User: The target is a MaoC-like domain-containing protein: MTLDEFFCIGTTVKLGSHKFEADAIKAFARKYDPQIFHLDEEAARNSVLGGLCASGWHTAATWMKLNLETLMVTEGDWTGPGPLPEFGPSPGFKNLKWLKPVHAGETVTFTRTALGHRPMVSRPGWRLLSLRSEAFDSTGDKVLEFDSAVLVKVG

The starting minibinder is: SKKIFYHKIAGYELEIIDEDGEEYANAENVKEVYKKLDSEDKLMLRMMMQSLLSEEDFEEIFGQ

The predicted pose of the binder on its target:
Amino acid sequence: MTLDEFFCIGTTVKLGSHKFEADAIKAFARKYDPQIFHLDEEAARNSVLGGLCASGWHTAATWMKLNLETLMVTEGDWTGPGPLPEFGPSPGFKNLKWLKPVHAGETVTFTRTALGHRPMVSRPGWRLLSLRSEAFDSTGDKVLEFDSAVLVKVG
Amino acid sequence: SKKIFYHKIAGYELEIIDEDGEEYANAENVKEVYKKLDSEDKLMLRMMMQSLLSEEDFEEIFGQ
């Protein structure tokens, strides 16, 4: 099998779903993003947002948690040349966008799509696997997107 | 024009500088706050600062 097949290039993986409860939304916001429309149900209801909503950072943090709990690939499936590829750290992300508010009580589904991989010139035997990170509300509308990556040792 | 505002994380304030629509964090301030955070809050700070620091400052603060 090729690396493209092993990484499932072009395939979207469902990382899981998460319900954003009002008390959890407020707890996160008090700690990381203390804006009134993430903290106070009445103030949020009277705002342009129309109700208590999660911090954008709360949704991004949830993606990261679910991604860490989800295997990048099924490790026992490698039939290509050389040893099983080893997943390393993420060098970061870019192009972060919050496209739609996530209100208290809503359930969001998080996904990861493998886009491609390239060799790391400065680190022989390592490749950079590029990912598309996304999240969708129960109506199917995208609420979060960003480009992420992970280093993979091959050979 | 240059504007300065503060963002609160885990009870600490981070200085964010906005120069004509380009936002960046005060790297020394981020470094000092990072030292005081527990492991979970450190991960959150790393995520939030990714786009607000130069590649060099980010690696210096979070690469260790």

Where do they meet?

Model: The binder's first strand and adjoining loop run along target Lys31 to Pro34. Its second helix lies against the target's helical residues Phe28, Tyr32, Trp57, Ala60, Ala61 and Met64, and loop residue Phe93. Every structure and outcome here comes from computation, with no assay behind it.

User: In the binder, Tyr24 on the third strand has no steady contact, and Gln50 on the second helix rests on target Phe93. Tyr24 to Glu with Gln50 to Lys: good idea or bad?

Model: Bad, as predicted binding drops. The candidate has no reliable pose, so contacts cannot show which edit is responsible.

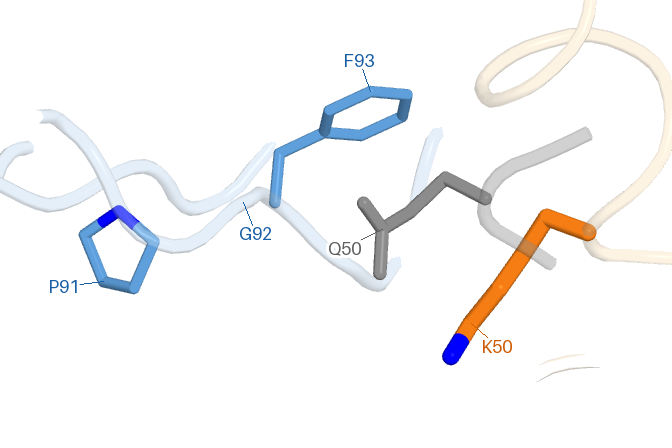
Gln50 to Lys near target Pro91, Gly92 and Phe93, with the old side chain gray, the new one orange and target residues blue. The close-ups each come from a single predicted structure, whose polar contacts are dashed; the text follows the consensus of the predictions, so the two can differ.

User: Binder Ile9, on the first strand, packs against target Tyr32. Ala10, in the loop, touches target Lys31 and shares a backbone hydrogen bond with it. Would Ile9 to Phe with Ala10 to Val help or hurt?

Model: Hurt badly, by prediction, leaving the placement uncertain. Branched valine might crowd that backbone pairing, though the edits are not separated.

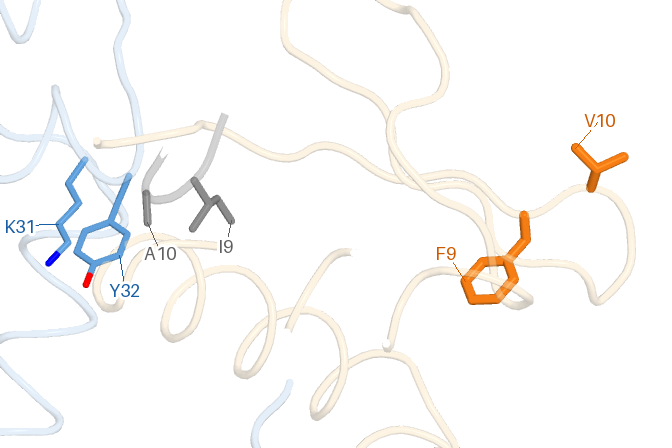
Ile9 to Phe and Ala10 to Val, laid onto the earlier pose, by target Lys31 and Tyr32.

User: On the second helix, Glu40 grazes target Tyr32 and Met48 leans on target Trp57. Does Glu40 to Val with Met48 to Tyr improve or worsen binding?

Model: It greatly worsens predicted binding, and no dependable pose emerges. Valine suits helices poorly, and tyrosine may be too rigid to replace methionine.

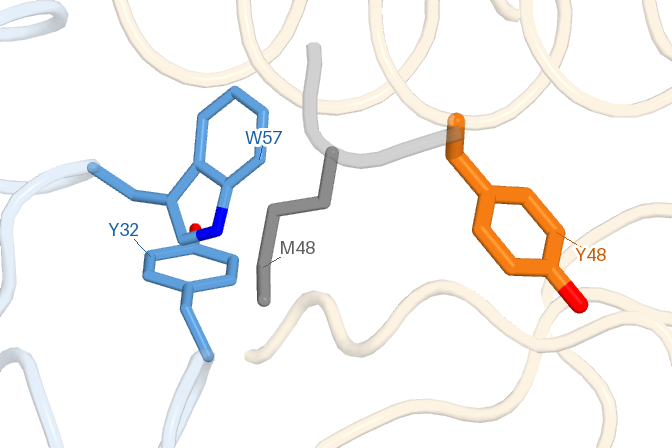
Met48 to Tyr beside target Tyr32 and Trp57.

User: On that helix, Asp41 makes a salt bridge with target Lys31, and hydrogen-bonds to and packs against Tyr32. Binder Met44 nestles among target Phe28, Tyr32 and Trp57. How does Asp41 to Phe with Met44 to Phe fare?

Model: Far worse in the model, with no trustworthy placement. Phenylalanine cannot supply aspartate's polar bonds, and two new rings may overfill this aromatic patch.

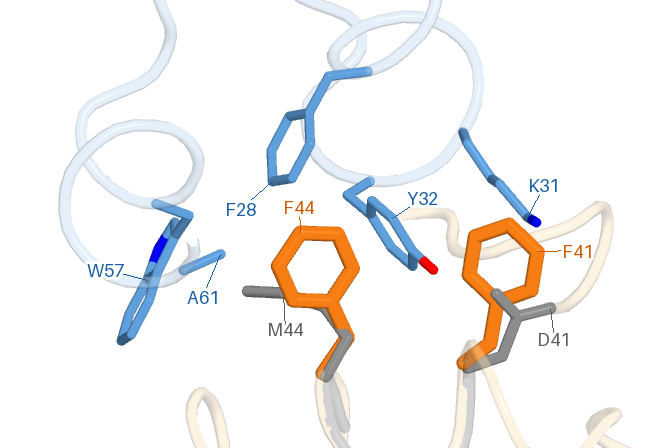
Asp41 to Phe and Met44 to Phe, laid onto the earlier pose, among target Phe28, Lys31, Tyr32 and Trp57.

User: Is Ala10 to Val with Gln50 to Arg, at the contacts with target Lys31 and Phe93, a gain or a loss?

Model: A large predicted loss, without a settled pose. Valine at binder position 10 now appears in two poor candidates, which casts suspicion on it without clearing arginine.

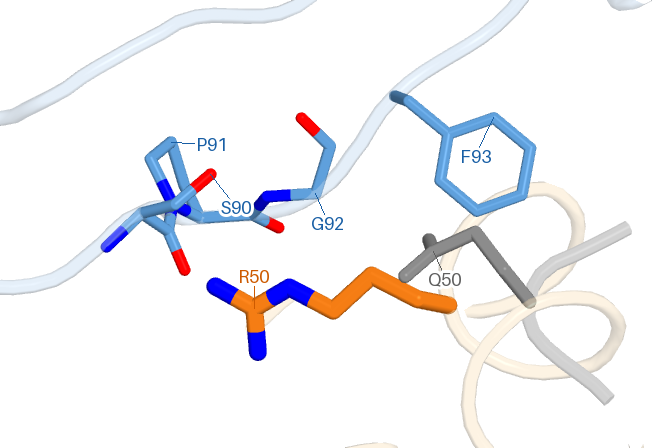
Gln50 to Arg, laid onto the earlier pose, beside target Ser90 to Phe93.

User: Asp41 to Tyr replaces the partner of target Lys31 and Tyr32, and Gln50 to Leu changes the residue on target Phe93. Good idea or bad?

Model: Bad: expected binding falls steeply and the pose is unresolved. Again a ring displaces the binder's acid, plausibly costing the salt bridge, though leucine may contribute.

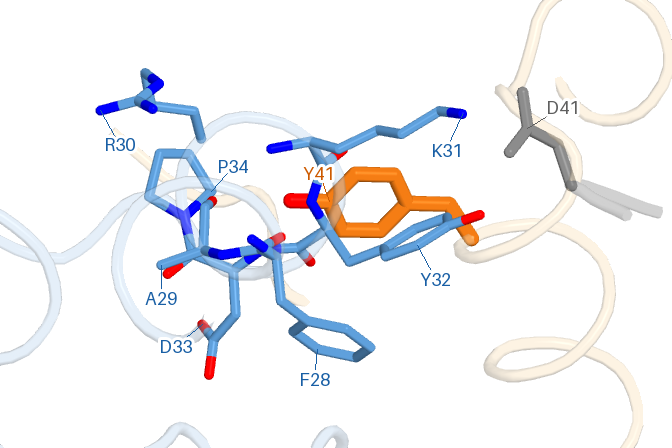
Asp41 to Tyr, laid onto the earlier pose, near target Lys31 and Tyr32.

User: Ile9 sits on target Tyr32, and Arg46 in the second helix only brushes target Ser90. Would Ile9 to Phe with Arg46 to Lys help or hurt?

Model: Help, according to the prediction, and both edits enter the current lead. Phe9 still meets Tyr32, and Lys46 still skims Ser90. Ring against ring may pack better, but neither edit is isolated. The result does point further toward valine as the problem in the earlier Phe9 candidate.

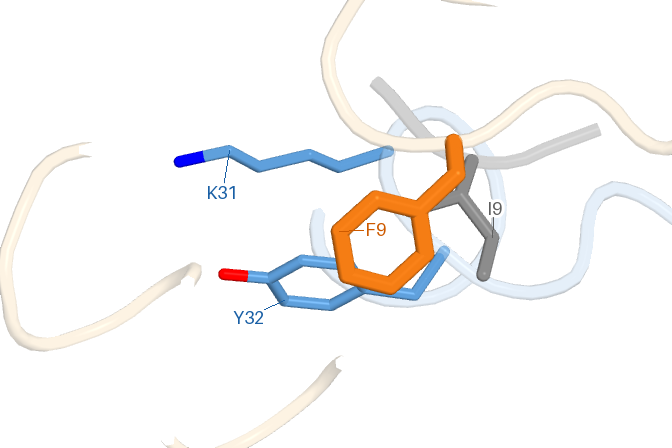
Ile9 to Phe beside target Lys31 and Tyr32.

User: Met48 contacts target Trp57, and Gln50 target Phe93. Does Met48 to Leu with Gln50 to Phe improve or worsen the current lead?

Model: It sharply worsens modelled binding, with no convincing pose. Both replacements are hydrophobic, so that property alone seems insufficient beside these target rings. Shape may matter too.

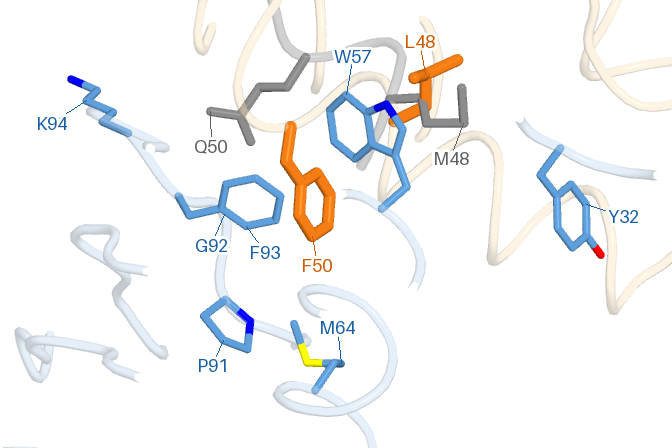
Met48 to Leu and Gln50 to Phe near target Trp57 and Phe93.

User: Glu40 hardly reaches target Tyr32, while Asp41 bonds to both Lys31 and Tyr32. How does Glu40 to Asp with Asp41 to Ala fare against the current lead?

Model: It is predicted to fare worse. Asp40 remains marginal, and Ala41 keeps the packing on Tyr32 but loses the salt bridge and hydrogen bond. Those lost bonds are the likeliest cause.

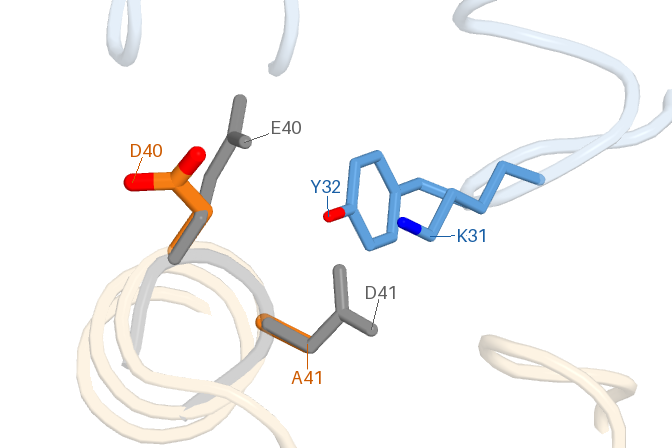
Glu40 to Asp and Asp41 to Ala by target Lys31 and Tyr32.

User: Lys8, on the first strand, lightly touches target Lys31, Tyr32 and Pro34. Met47, on the second helix, packs against target Trp57, Ala60, Met64 and Phe93. Is Lys8 to Ile with Met47 to Tyr a gain or a loss?

Model: A heavy computed loss, with no firm placement. Flexible methionine may follow this nonpolar surface in a way tyrosine cannot, although the strand edit could share the blame.

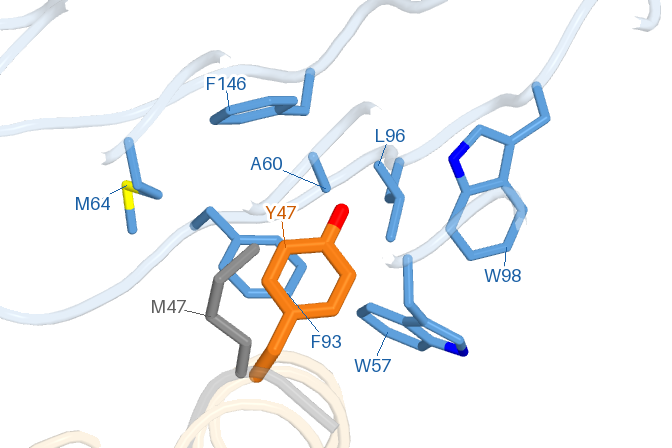
Met47 to Tyr, laid onto the earlier pose, among target Trp57, Ala60, Met64 and Phe93.

User: Phe9 lies on target Tyr32, and Gln50 on target Phe93. Phe9 to Val with Gln50 to Met: good idea or bad?

Model: Bad, with a big predicted drop and an uncertain pose. Valine may be too short to cover Tyr32, and methionine gives up glutamine's polar tip.

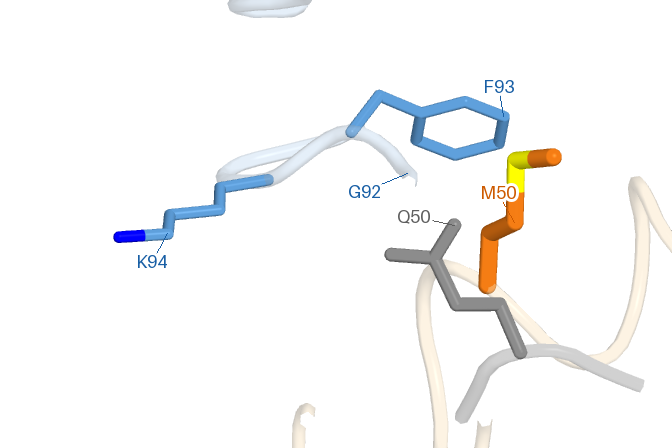
Gln50 to Met beside target Gly92, Phe93 and Lys94.

User: Neither Asp18 on the second strand nor Ser51 on the second helix has a steady target contact. Would Asp18 to Arg with Ser51 to Phe help or hurt?

Model: Help greatly, by prediction, and both join the current lead. Arg18 still has no steady partner, but Phe51 reaches target Trp57, Ala60, Phe93, Leu96 and Phe146. Filling that hydrophobic pocket probably explains the gain, though the edits come together.

The pose also shifts. Binder His7, Lys8 and Glu23 gain packing on target Asp33, Pro34 and Lys94 respectively, while binder Met47 leaves Trp57 and Phe93.

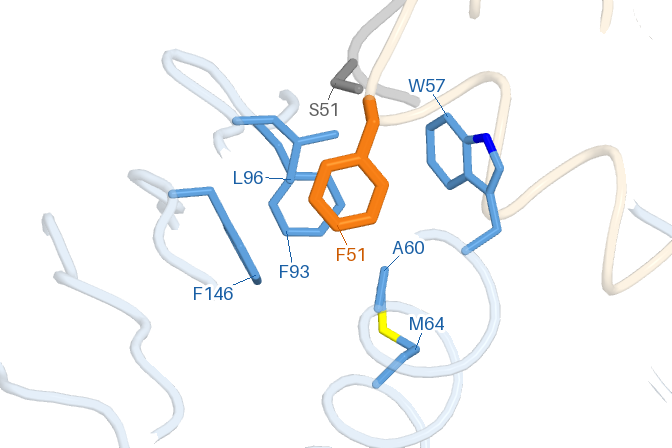
Ser51 to Phe, with the old binder laid onto the new pose, among target Trp57, Ala60, Phe93, Leu96 and Phe146.

User: Glu23, on the third strand, touches target Lys94 and hydrogen-bonds to the Asn95 backbone. Gln50 still rests on target Phe93. Does Glu23 to Gln with Gln50 to Lys improve or worsen binding?

Model: It improves predicted binding, and the current lead takes both. Lys50 keeps the packing on Phe93, pairs backbones with it, and hydrogen-bonds to the backbone of target Ser90. Gln23 merely grazes target Trp98, and binder Tyr24 loses a hydrogen bond to the Phe93 backbone.

Lysine may fasten the helix to this loop. It also appears in the first, weaker candidate, so any benefit could depend on the shifted pose or the accompanying edit.

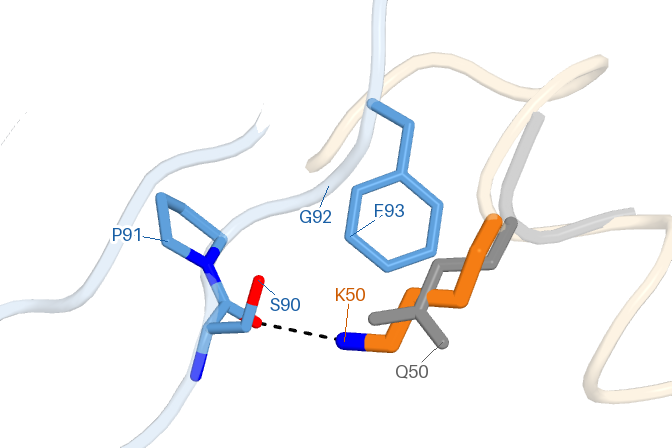
Gln50 to Lys beside target Ser90, Pro91, Gly92 and Phe93.

User: Lys8 now packs against target Pro34, and Met47 against target Ala60, Ala61 and Met64. How does Lys8 to Arg with Met47 to Ile fare?

Model: Far worse than the current lead, in the model. Arg8 keeps Pro34, but Ile47 holds no steady contact, and binder Lys50 loses its backbone pairing with target Phe93. Shorter, branched isoleucine probably lacks methionine's reach.

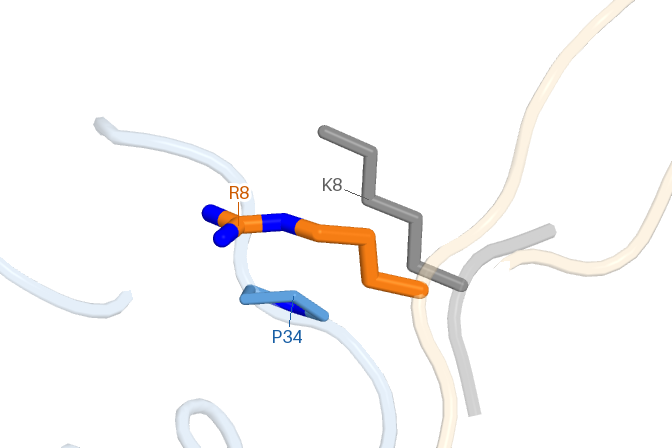
Lys8 to Arg beside target Pro34.

User: Phe9 covers target Tyr32, and Glu40 now forms a salt bridge with target Lys31. Is Phe9 to Lys with Glu40 to Arg a gain or a loss?

Model: A major predicted loss, with no credible pose. Both edits put positive charge near Lys31, likely trading attraction for repulsion, and the ring against Tyr32 is gone.

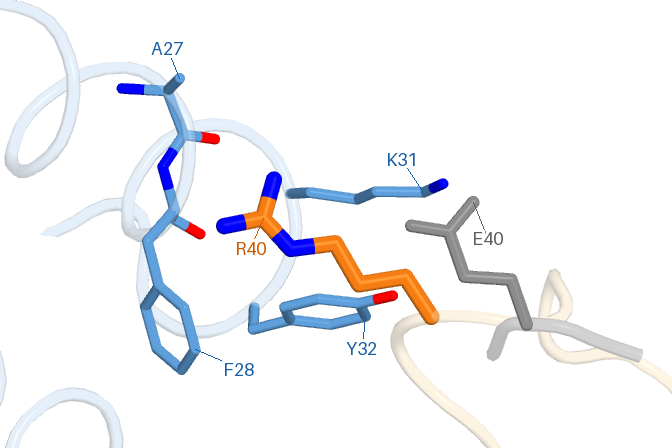
Glu40 to Arg, laid onto the earlier pose, near target Phe28, Lys31 and Tyr32.

User: Ala10 pairs backbones with target Lys31, and Glu40 pairs with its charge. Ala10 to Thr with Glu40 to Ala: good idea or bad?

Model: Bad, as expected binding plunges and the placement is unreliable. Threonine branches like valine and may disturb the backbone pairing, while alanine cannot make the salt bridge.

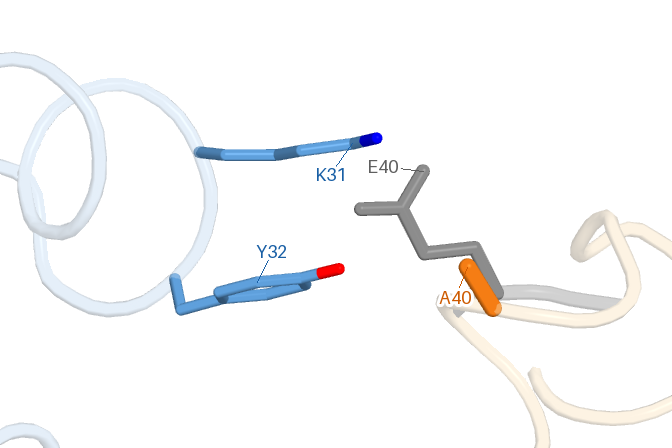
Glu40 to Ala, laid onto the earlier pose, by target Lys31 and Tyr32.

User: Which design is best overall?

Model: The one carrying Ile9 to Phe, Asp18 to Arg, Glu23 to Gln, Arg46 to Lys, Gln50 to Lys and Ser51 to Phe. It has a confidently modelled interface and far better predicted binding than the start: SKKIFYHKFAGYELEIIREDGEQYANAENVKEVYKKLDSEDKLMLKMMMKFLLSEEDFEEIFGQ

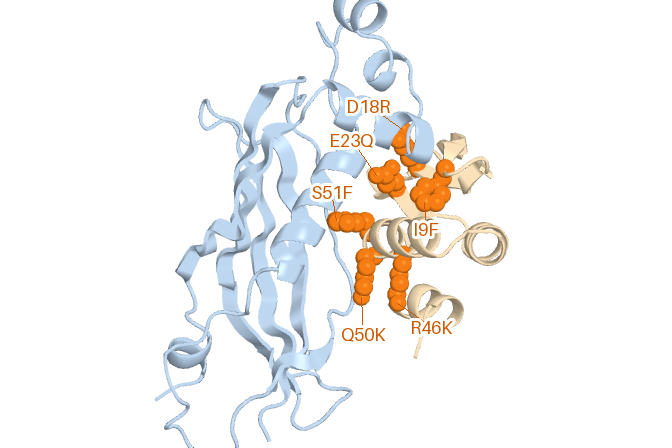
The final complex, with the target pale blue, the binder pale orange and side chains that differ from the start as orange spheres.

User: What does this target want from a binder?

Model: The predictions favor an aromatic at binder position 51, filling the pocket lined by target Trp57, Phe93, Leu96 and Phe146. They favor flexible methionines at 44, 47 and 48 against the target's helices, and, in this pose, lysine at 50 along the Ser90 to Phe93 loop.

Around target Lys31 and Tyr32, they favor acids at binder 40 and 41, a large hydrophobe such as phenylalanine at 9, and small alanine at 10.

They argue against removing those acids, adding positive charge near Lys31, branching at 10, swapping the methionines for rings or branched chains, and purely hydrophobic residues at 50. Since every candidate pairs two edits, each single-position preference remains an inference.